# A nanobody against a putative restriction endonuclease domain from Planktothrix serta

A phenylalanine on a β-strand is the landmark of this site on the target, a putative restriction endonuclease domain-containing protein from Planktothrix serta. Aliphatic side chains lie beside it, with acidic residues nearby. The binder is a 121-residue nanobody. All structures here are predicted, and every outcome is computed from them rather than measured.

Target sequence: MADMKADIEVLDIYYYPDVIVTCDPRDREFQYFKRYPKLIIEVISPGTEGFDRGKKFEDYRHLDTLKEYVLIAQDRSSVECFRKNSEGLWVLYPYSSGQEIYLESLDFRCSINDIYEDVEFQVTT

Starting nanobody: QVQLVESGGGLVQAGGSLRLSCAASGFTVSKGSFHWYRQAPGKEREWVAAITGSGGTIHYADSVKGRFTISRDNAKNTVYLQMNSLKPEDTAVYYCNVFILSLRVPPGMYWGQGTQVTVSA

Computed backbone of the complex, before any changes:
């Protein structure tokens, strides 16, 4: 099964997000990429965190349909949801252990502890 | 590996009842956001019902309210759709779907293969 690409057409680039969700009818015709996502989720490592938070997120913001961008850390109990408000501004909603995340684009809730159930964090050098 | 398997479909006369089951493996049903969808021939897939979150919050489409009941059984790792007062327009393939946000399995949406429900006049 091929991974699904996010096609950022105006920049002529592709990324492979961990999760991409679209409800746009225009995306029904594309088998291997989507251009009109409402939600993107990236599972990040210490080695990729700077890129995923910086340049990659900057590129994703060119997708006019995108409403939420979620970063899930692998080395700590930390989930960050960037949500686009009605003014076009991206607002950060941080979540950590003991909290419940809300993904507005999916009307979805779950506890952060459930995301990290049975996960042992590794020490990196 | 996450799998969803629907069962309990069949042929029933209008006014009858069926109970659909969605047996899950590879994760615990109390941890996912579960939905039932249906697709009639030649039509778009439509949402029917949801049971979400650890508290089991329940939602229904207007077309099935009062007739269908979604539930889950944590001991059997199974989500159910009890369908009463069935009408010919309920005829469709019924699909179970879960959205999982976890590091133990790849996050995202998972679908079952579907189970056919046919309601005769």
């Amino acid at each position: 099964m091929a991974d699904m690409k996010a096609d950022i057409e105006v920049l002529d680039i592709y990324y492979y997000p961990d999760v991409i969700v679209t409800c746009d009818p225009r995306d029904r015709e594309f088998q291997y990429f989507k251009r009109y996502p409402k939600l993107i989720i990236e599972v990040i490592s210490p080695g990729t965190e700077g890129f995923d938070r910086g340049k990659k997120f900057e590129d994703y913001r060119h997708l006019d349909t995108l409403k939420e961008y979620v970063l899930i850390a692998q080395d700590r109990s930390s989930v960050e949801c960037f949500r686009k408000n009605s003014e076009g501004l991206w607002v950060l909603y941080p979540y950590s252990s003991g909290q419940e995340i809300y993904l507005e684009s999916l009307d979805f809730r779950c506890s952060i502890n459930d995301i990290y159930e049975d996960v042992e964090f590794q020490v990196t050098t | 590996q996450v799998q969803l398997v629907e069962s309990g479909g069949g042929l029933v006369q209008a006014g009858g009842s069926l109970r659909l089951s969605c047996a899950a493996s590879g994760f615990t049903v109390s941890k996912g956001s579960f939905h039932w969808y249906r697709q009639a021939p030649g039509k778009e897939r439509e949402w029917v019902a949801a049971i979400t979150g650890s508290g089991g919050t329940i939602h229904y489409a207007d077309s099935v309210k009062g007739r269908f009941t979604i539930s889950r059984d944590n001991a059997k790792n199974t989500v159910y759709l009890q369908m009463n007062s069935l009408k010919p327009e309920d005829t469709a393939v019924y699909y179970c779907n879960v959205f999982i946000l976890s590091l133990r399995v790849p996050p995202g949406m998972y679908w079952g293969q579907g189970t056919q429900v046919t309601v005769s006049a």

Numbering runs sequentially along each chain, not by an antibody scheme. Each mutant is built on and compared with the template, the best design so far. Changes are always in the nanobody.

## CDR3 and its neighbours

The first mutant combines Gly53→Tyr in CDR2 with Phe99→Asn in CDR3. Gly53 grazes target Arg109, while Phe99 rests against target Leu103, Leu106 and Phe108. Predicted affinity is much lower, and no reliable pose emerges. A small amide is probably a poor substitute for a ring among nonpolar residues, though the tyrosine may contribute.

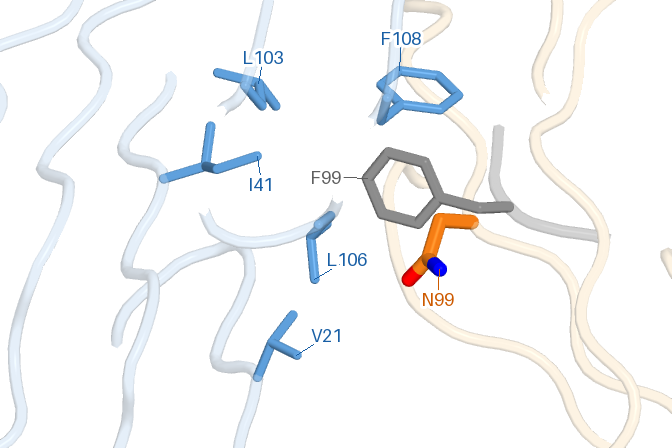
Phe99→Asn near target Leu103, Leu106 and Phe108, with the old side chain gray, the new one orange and target residues blue. Here and below, any dashes link polar atoms that lie close in one sampled model; some don't hold up in repeat predictions, and the text doesn't count them.

Leu103→Asp and Gly108→Val both fall in CDR3. The nanobody's Leu103 nestles among target Val43, Ile72, Tyr116 and Val119 and makes a backbone-to-backbone hydrogen bond with Ile115; its Gly108 only brushes target Val19. This pair has far lower predicted affinity. The model cannot place it with confidence, plausibly because burying a carboxylate in a hydrophobic pocket is costly, but the valine's share is unknown.

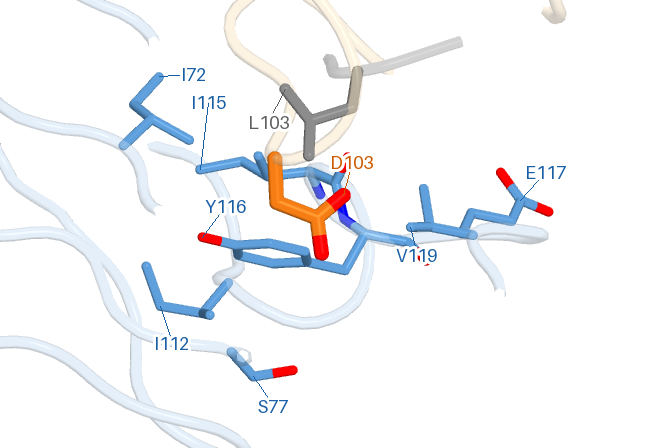
Leu103→Asp laid onto the template's pose, near target Ile72, Ile115, Tyr116 and Val119.

Lys31→Asp in CDR1 comes with Arg104→Val in CDR3. Lys31 lies against target Asp114 and forms a salt bridge with Glu117, while Arg104 lies along Glu117 and Asp118, pairing with the latter. Predicted affinity is lower, and the pose is uncertain. Two positive charges leave an acidic surface and a negative one arrives, which likely causes repulsion.

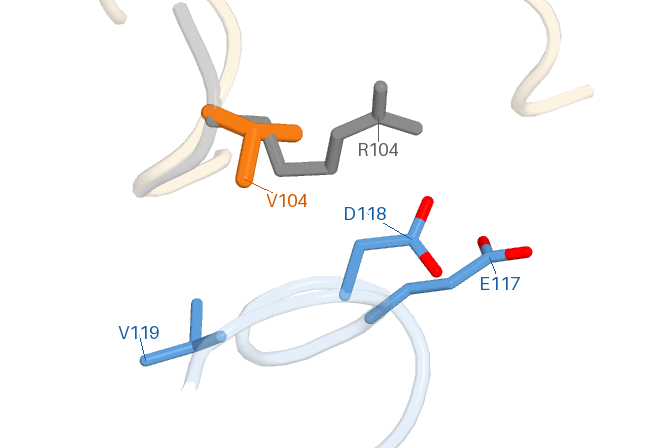
Arg104→Val beside target Glu117, Asp118 and Val119.

Gly108→Ile, on its own, enlarges the residue that skims target Val19. The result is lower predicted affinity. The isoleucine finds no lasting contact, and the nanobody shifts: Ser33 gains a hydrogen bond to the backbone of target Arg109 and contact with Cys110, and His35 meets target Phe108. Meanwhile, framework Glu44 loses its salt bridge to target Arg28, Phe99 leaves target Leu106, and Leu101 leaves target Phe108. Glycine may permit a loop shape that a branched residue disturbs.

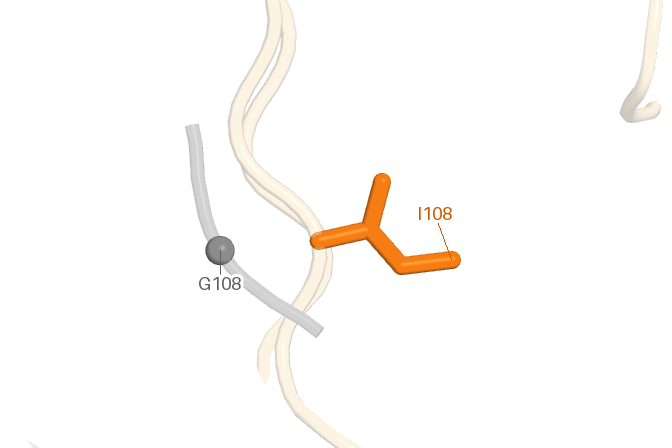
Gly108→Ile with the template laid onto the new pose and no target residue close enough to draw.

Gly53→His and Phe99→Arg revisit the glycine near target Arg109 and the ring on the target's Leu106–Phe108 patch. Predicted affinity is far lower, with no dependable pose. A charged group probably suits this greasy patch badly, although crowding at position 53 could also matter.

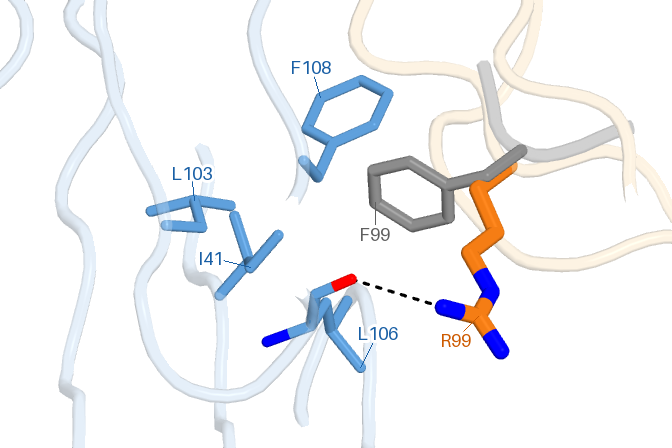
Phe99→Arg near target Ile41, Leu103, Leu106 and Phe108.

## CDR1 and CDR2 around target Phe108

Thr52→Ser removes a methyl group from a CDR2 residue with no consistent target contact. Predicted affinity is essentially unchanged. The serine also stays clear of the target, so the interface has little to gain or lose.

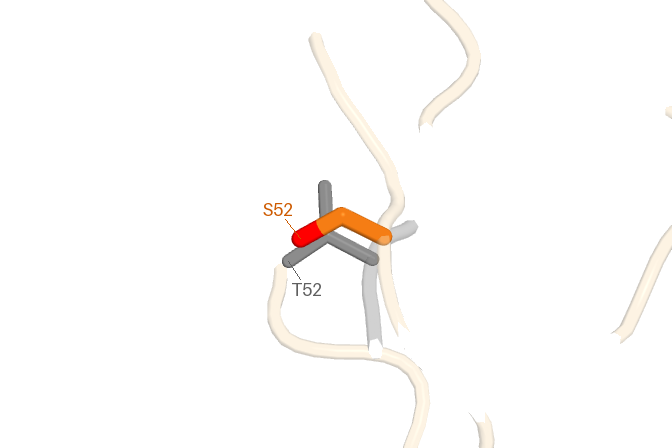
Thr52→Ser, with no target residue close enough to draw.

Ser33→Ile in CDR1 and Phe99→Tyr alter two residues that both touch target Phe108. For this mutant, predicted affinity is much lower and no trustworthy pose is found. Tyrosine keeps the ring but may push a hydroxyl into nonpolar surroundings; the β-branched isoleucine could also fit poorly.

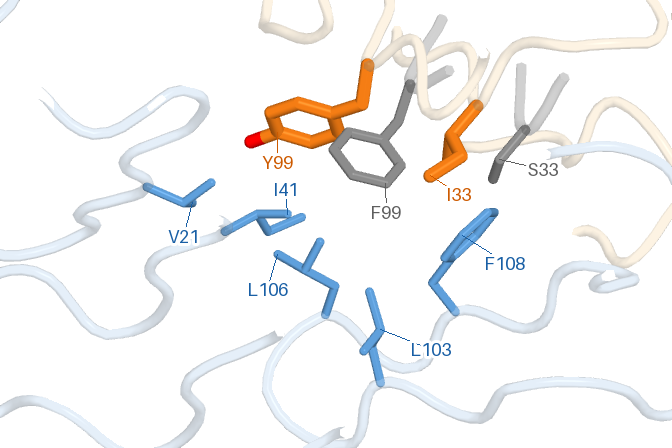
Phe99→Tyr and Ser33→Ile near target Ile41, Leu103, Leu106 and Phe108.

Gly32→Ala and Ser33→Leu change adjacent CDR1 residues, the glycine making no regular contact and the serine leaning on target Phe108. Predicted affinity is higher, and this mutant becomes the template. Leu33 sits against target Phe108, which Ala32 now lightly touches. More nonpolar surface around that ring is a likely explanation, though neither change is tested alone.

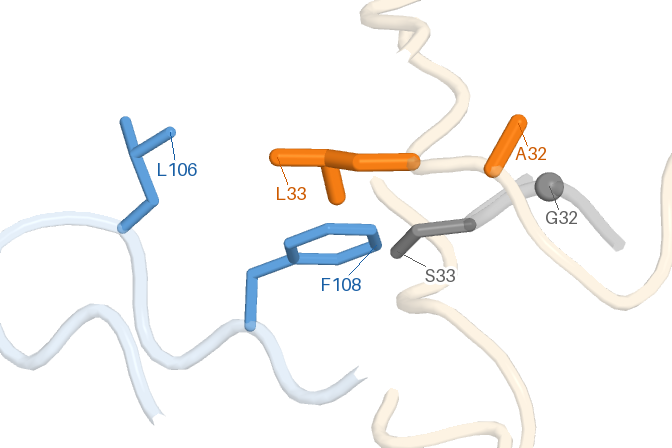
Ser33→Leu and Gly32→Ala beside target Leu106 and Phe108.

Leu33→Phe is paired with Thr52→Met. In the new template, Leu33 contacts target Phe108 and Thr52 just reaches target Asp107. The pair gives lower predicted affinity. Both replacements keep the same partners, so the contacts do not explain the drop; one or both may be too bulky.

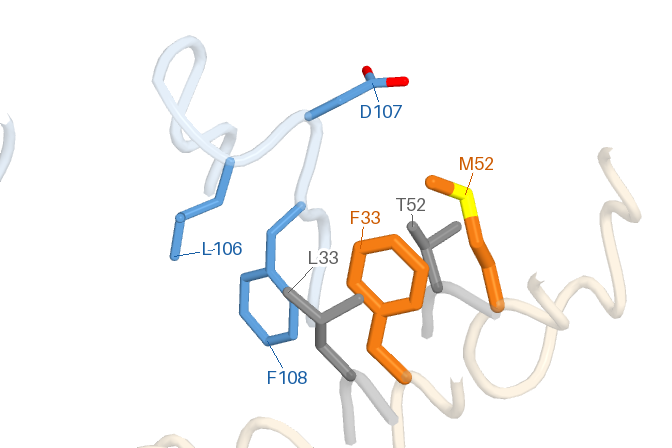
Leu33→Phe and Thr52→Met near target Leu106, Asp107 and Phe108.

## The acidic edge and adjoining pocket

Arg104→Ser shortens the residue that lies along target Glu117 and forms a salt bridge with Asp118. Predicted affinity stays about the same, and the template keeps its arginine. Serine makes only glancing contact with target Ile115, Glu117, Asp118 and Val119. The salt bridge seems to add little, perhaps because water competes for it. By inference, Lys31→Asp is the likelier cause of the earlier loss with Arg104→Val.

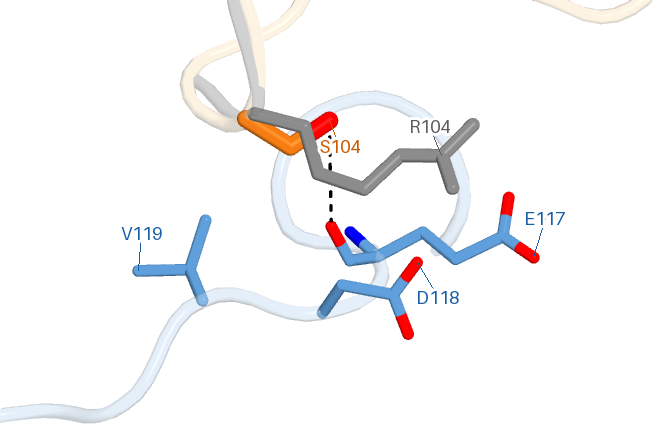
Arg104→Ser beside target Glu117, Asp118 and Val119.

Thr57→Ala in CDR2 accompanies Leu103→His. Thr57 skims target Asp107, whereas the nanobody's Leu103 fills the pocket formed by target Val43, Ile72 and Tyr116. Predicted affinity is far lower, and the pose is unresolved. A polar imidazole in that pocket is the more likely cause, given how little the threonine touches.

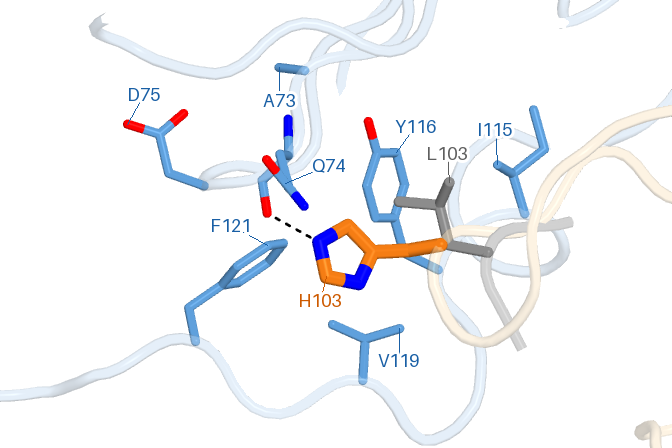
Leu103→His near target Ile115, Tyr116 and Val119.

Lys31→Met and Phe99→Ser come next. Lys31 now forms salt bridges with both target Asp114 and Glu117, and Phe99 contacts target Ile41, Leu103, Leu106 and Phe108. Much lower predicted affinity follows, without a credible pose. Losing both the charge pairing and the ring's nonpolar surface probably weakens two parts of the interface at once.

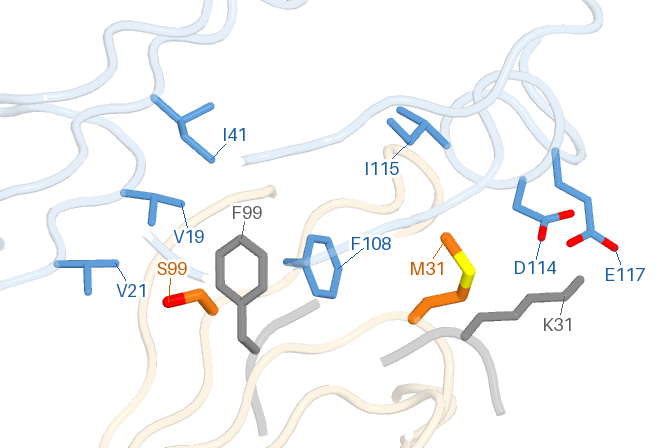
Lys31→Met and Phe99→Ser near target Ile41, Phe108, Asp114 and Glu117.

Lys31→Tyr replaces the same salt-bridging lysine, together with Pro107→Val at a CDR3 residue resting on target Val19 and Val43. Here predicted affinity is lower. Valine keeps both of the proline's partners, and tyrosine still touches target Asp114, but the salt bridges are gone. The missing charge may be responsible, as may the loss of proline's rigidity.

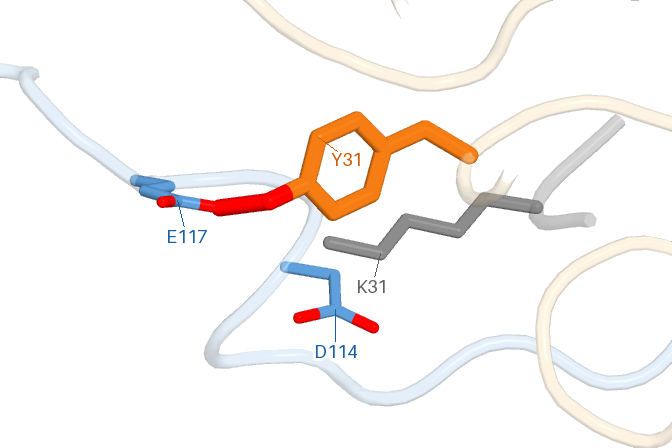
Lys31→Tyr beside target Asp114 and Glu117.

Leu103→Thr is a single change in the pocket lined by target Val43, Ile72 and Tyr116. Predicted affinity is much lower, and the model settles on no pose. With nothing else altered, this position clearly matters to the prediction. Threonine is probably too short and polar to fill the space.

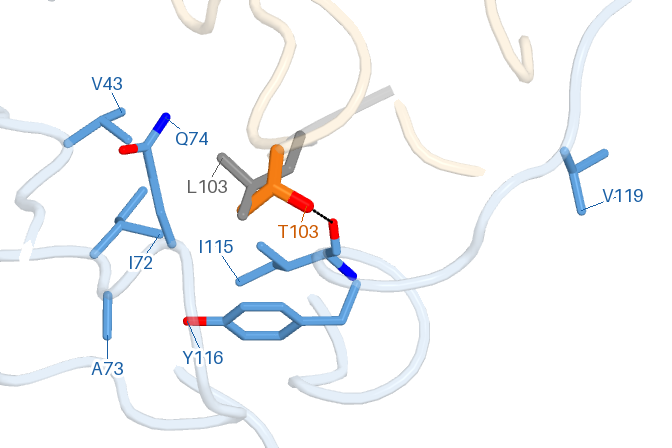
Leu103→Thr among target Val43, Ile72, Ile115 and Tyr116.

## CDR2 and the target's Asp107–Arg109 strand

Phe34→Asn in CDR1 and Gly55→Arg in CDR2 replace two residues without stable target contacts. Predicted affinity is higher, and both changes enter the template. Arg55 forms a salt bridge with target Glu100 and lies against target Arg109 despite their like charges, while the nanobody's Ser54 gains a hydrogen bond to Glu100. Asn34 remains off the interface. The new polar contacts plausibly explain the gain, but an indirect effect of Asn34 cannot be excluded.

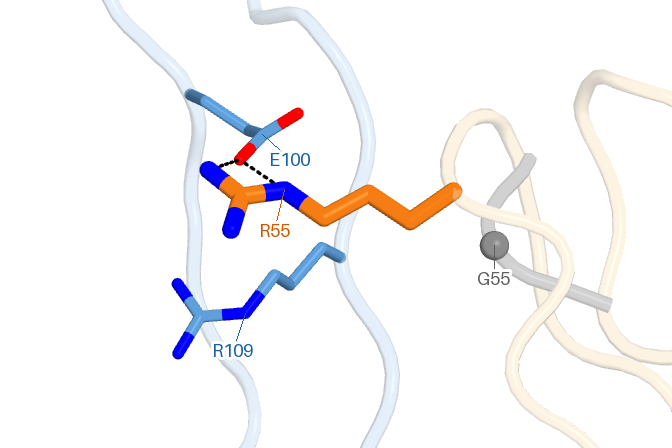
Gly55→Arg with target Glu100 and Arg109.

Gly53→Lys is combined with Pro107→Ala. The glycine lightly touches target Phe108 and Arg109, and the proline sits on target Val19. This time predicted affinity is far lower, and the nanobody docks differently. Lys53 lies against target Glu117 and hydrogen-bonds to the backbone of Ile115 and Glu117, while Ala107 only grazes target Asp18 and Val43. The lysine may fit poorly beside target Arg109, or the alanine may loosen CDR3.

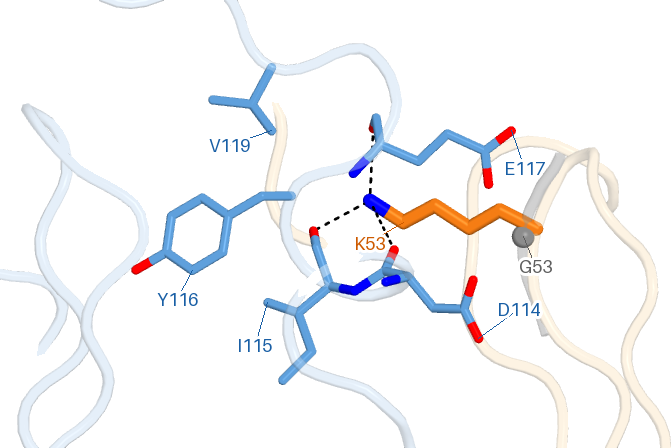
Gly53→Lys near target Ile115 and Glu117, with the template laid onto the new pose.

Gly53→Trp and Leu103→Phe put aromatic rings at the glycine bordering target Phe108 and Arg109 and at the leucine in the Val43–Ile72–Tyr116 pocket. The outcome is lower predicted affinity. Trp53 lies on target Arg109, and Phe103 keeps the pocket contacts and backbone hydrogen bond while adding target Gln74 and Ile115. However, Ser54 loses its bond to target Glu100, and Arg104 no longer rests on Asp118. The added bulk may displace these neighbours.

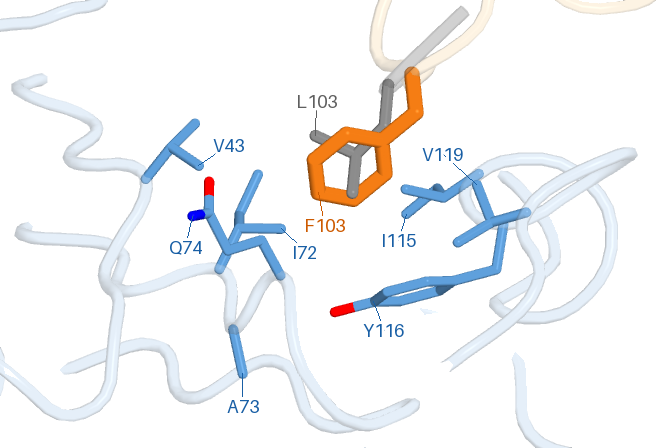
Leu103→Phe among target Val43, Ile72, Gln74, Ile115 and Tyr116.

Thr52→Ser returns on the current template, where the threonine makes slight contact with target Asp107. Predicted affinity is higher, and the change is kept. Ser52 hydrogen-bonds to the backbone of target Asp107. The same change was neutral in the starting design, so the intervening changes have probably brought CDR2 close enough for this bond to form.

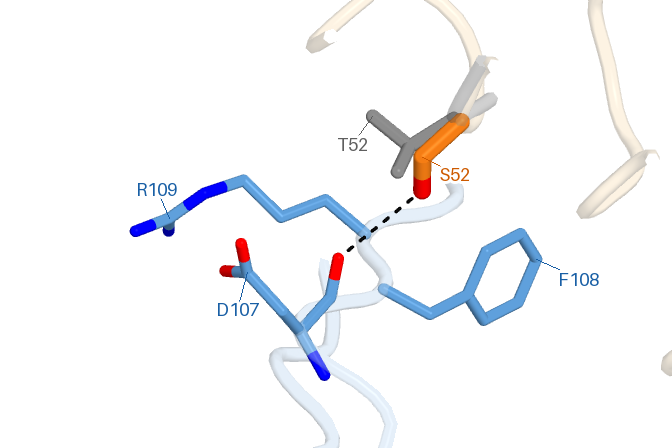
Thr52→Ser beside target Asp107, Phe108 and Arg109.

## The resulting interface

The best design carries Gly32→Ala, Ser33→Leu, Phe34→Asn, Thr52→Ser and Gly55→Arg. Its predicted affinity is much higher than that of the starting nanobody, and its interface is modelled with confidence.

Final nanobody: QVQLVESGGGLVQAGGSLRLSCAASGFTVSKALNHWYRQAPGKEREWVAAISGSRGTIHYADSVKGRFTISRDNAKNTVYLQMNSLKPEDTAVYYCNVFILSLRVPPGMYWGQGTQVTVSA

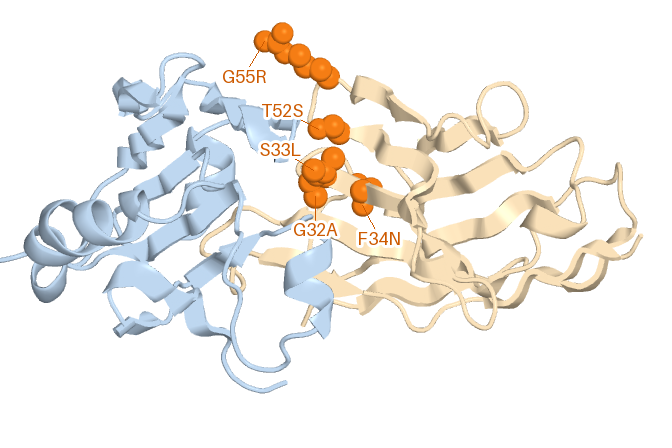
The whole final complex, with the target pale blue, the nanobody pale orange and side chains that differ from the start as orange spheres.

The predictions favor a hydrophobic centre supplied by CDR3: Phe99 on target Ile41, Leu103, Leu106 and Phe108; Leu101, never varied, on target Ile72, Phe108, Cys110 and Ile115; and the nanobody's Leu103 in the Val43–Ile72–Tyr116 pocket. In CDR1, a leucine at position 33, alongside Ala32, extends that cover over target Leu106 and Phe108.

Around this centre they favor polar partners: Lys31 for target Asp114 and Glu117, Ser54 and Arg55 for target Glu100, and the small Ser52 for the backbone of target Asp107. The nanobody's His59 also bonds to Asp107, and its Glu44 pairs with target Arg28. Position 104 tolerates serine in place of arginine.

The predictions argue against polar or charged side chains at nanobody positions 99 and 103, loss of the positive charge at 31, replacement of Pro107, and bulk in place of Gly53 or Gly108. The evidence is most direct at 103 and 108, since the others are only changed in pairs.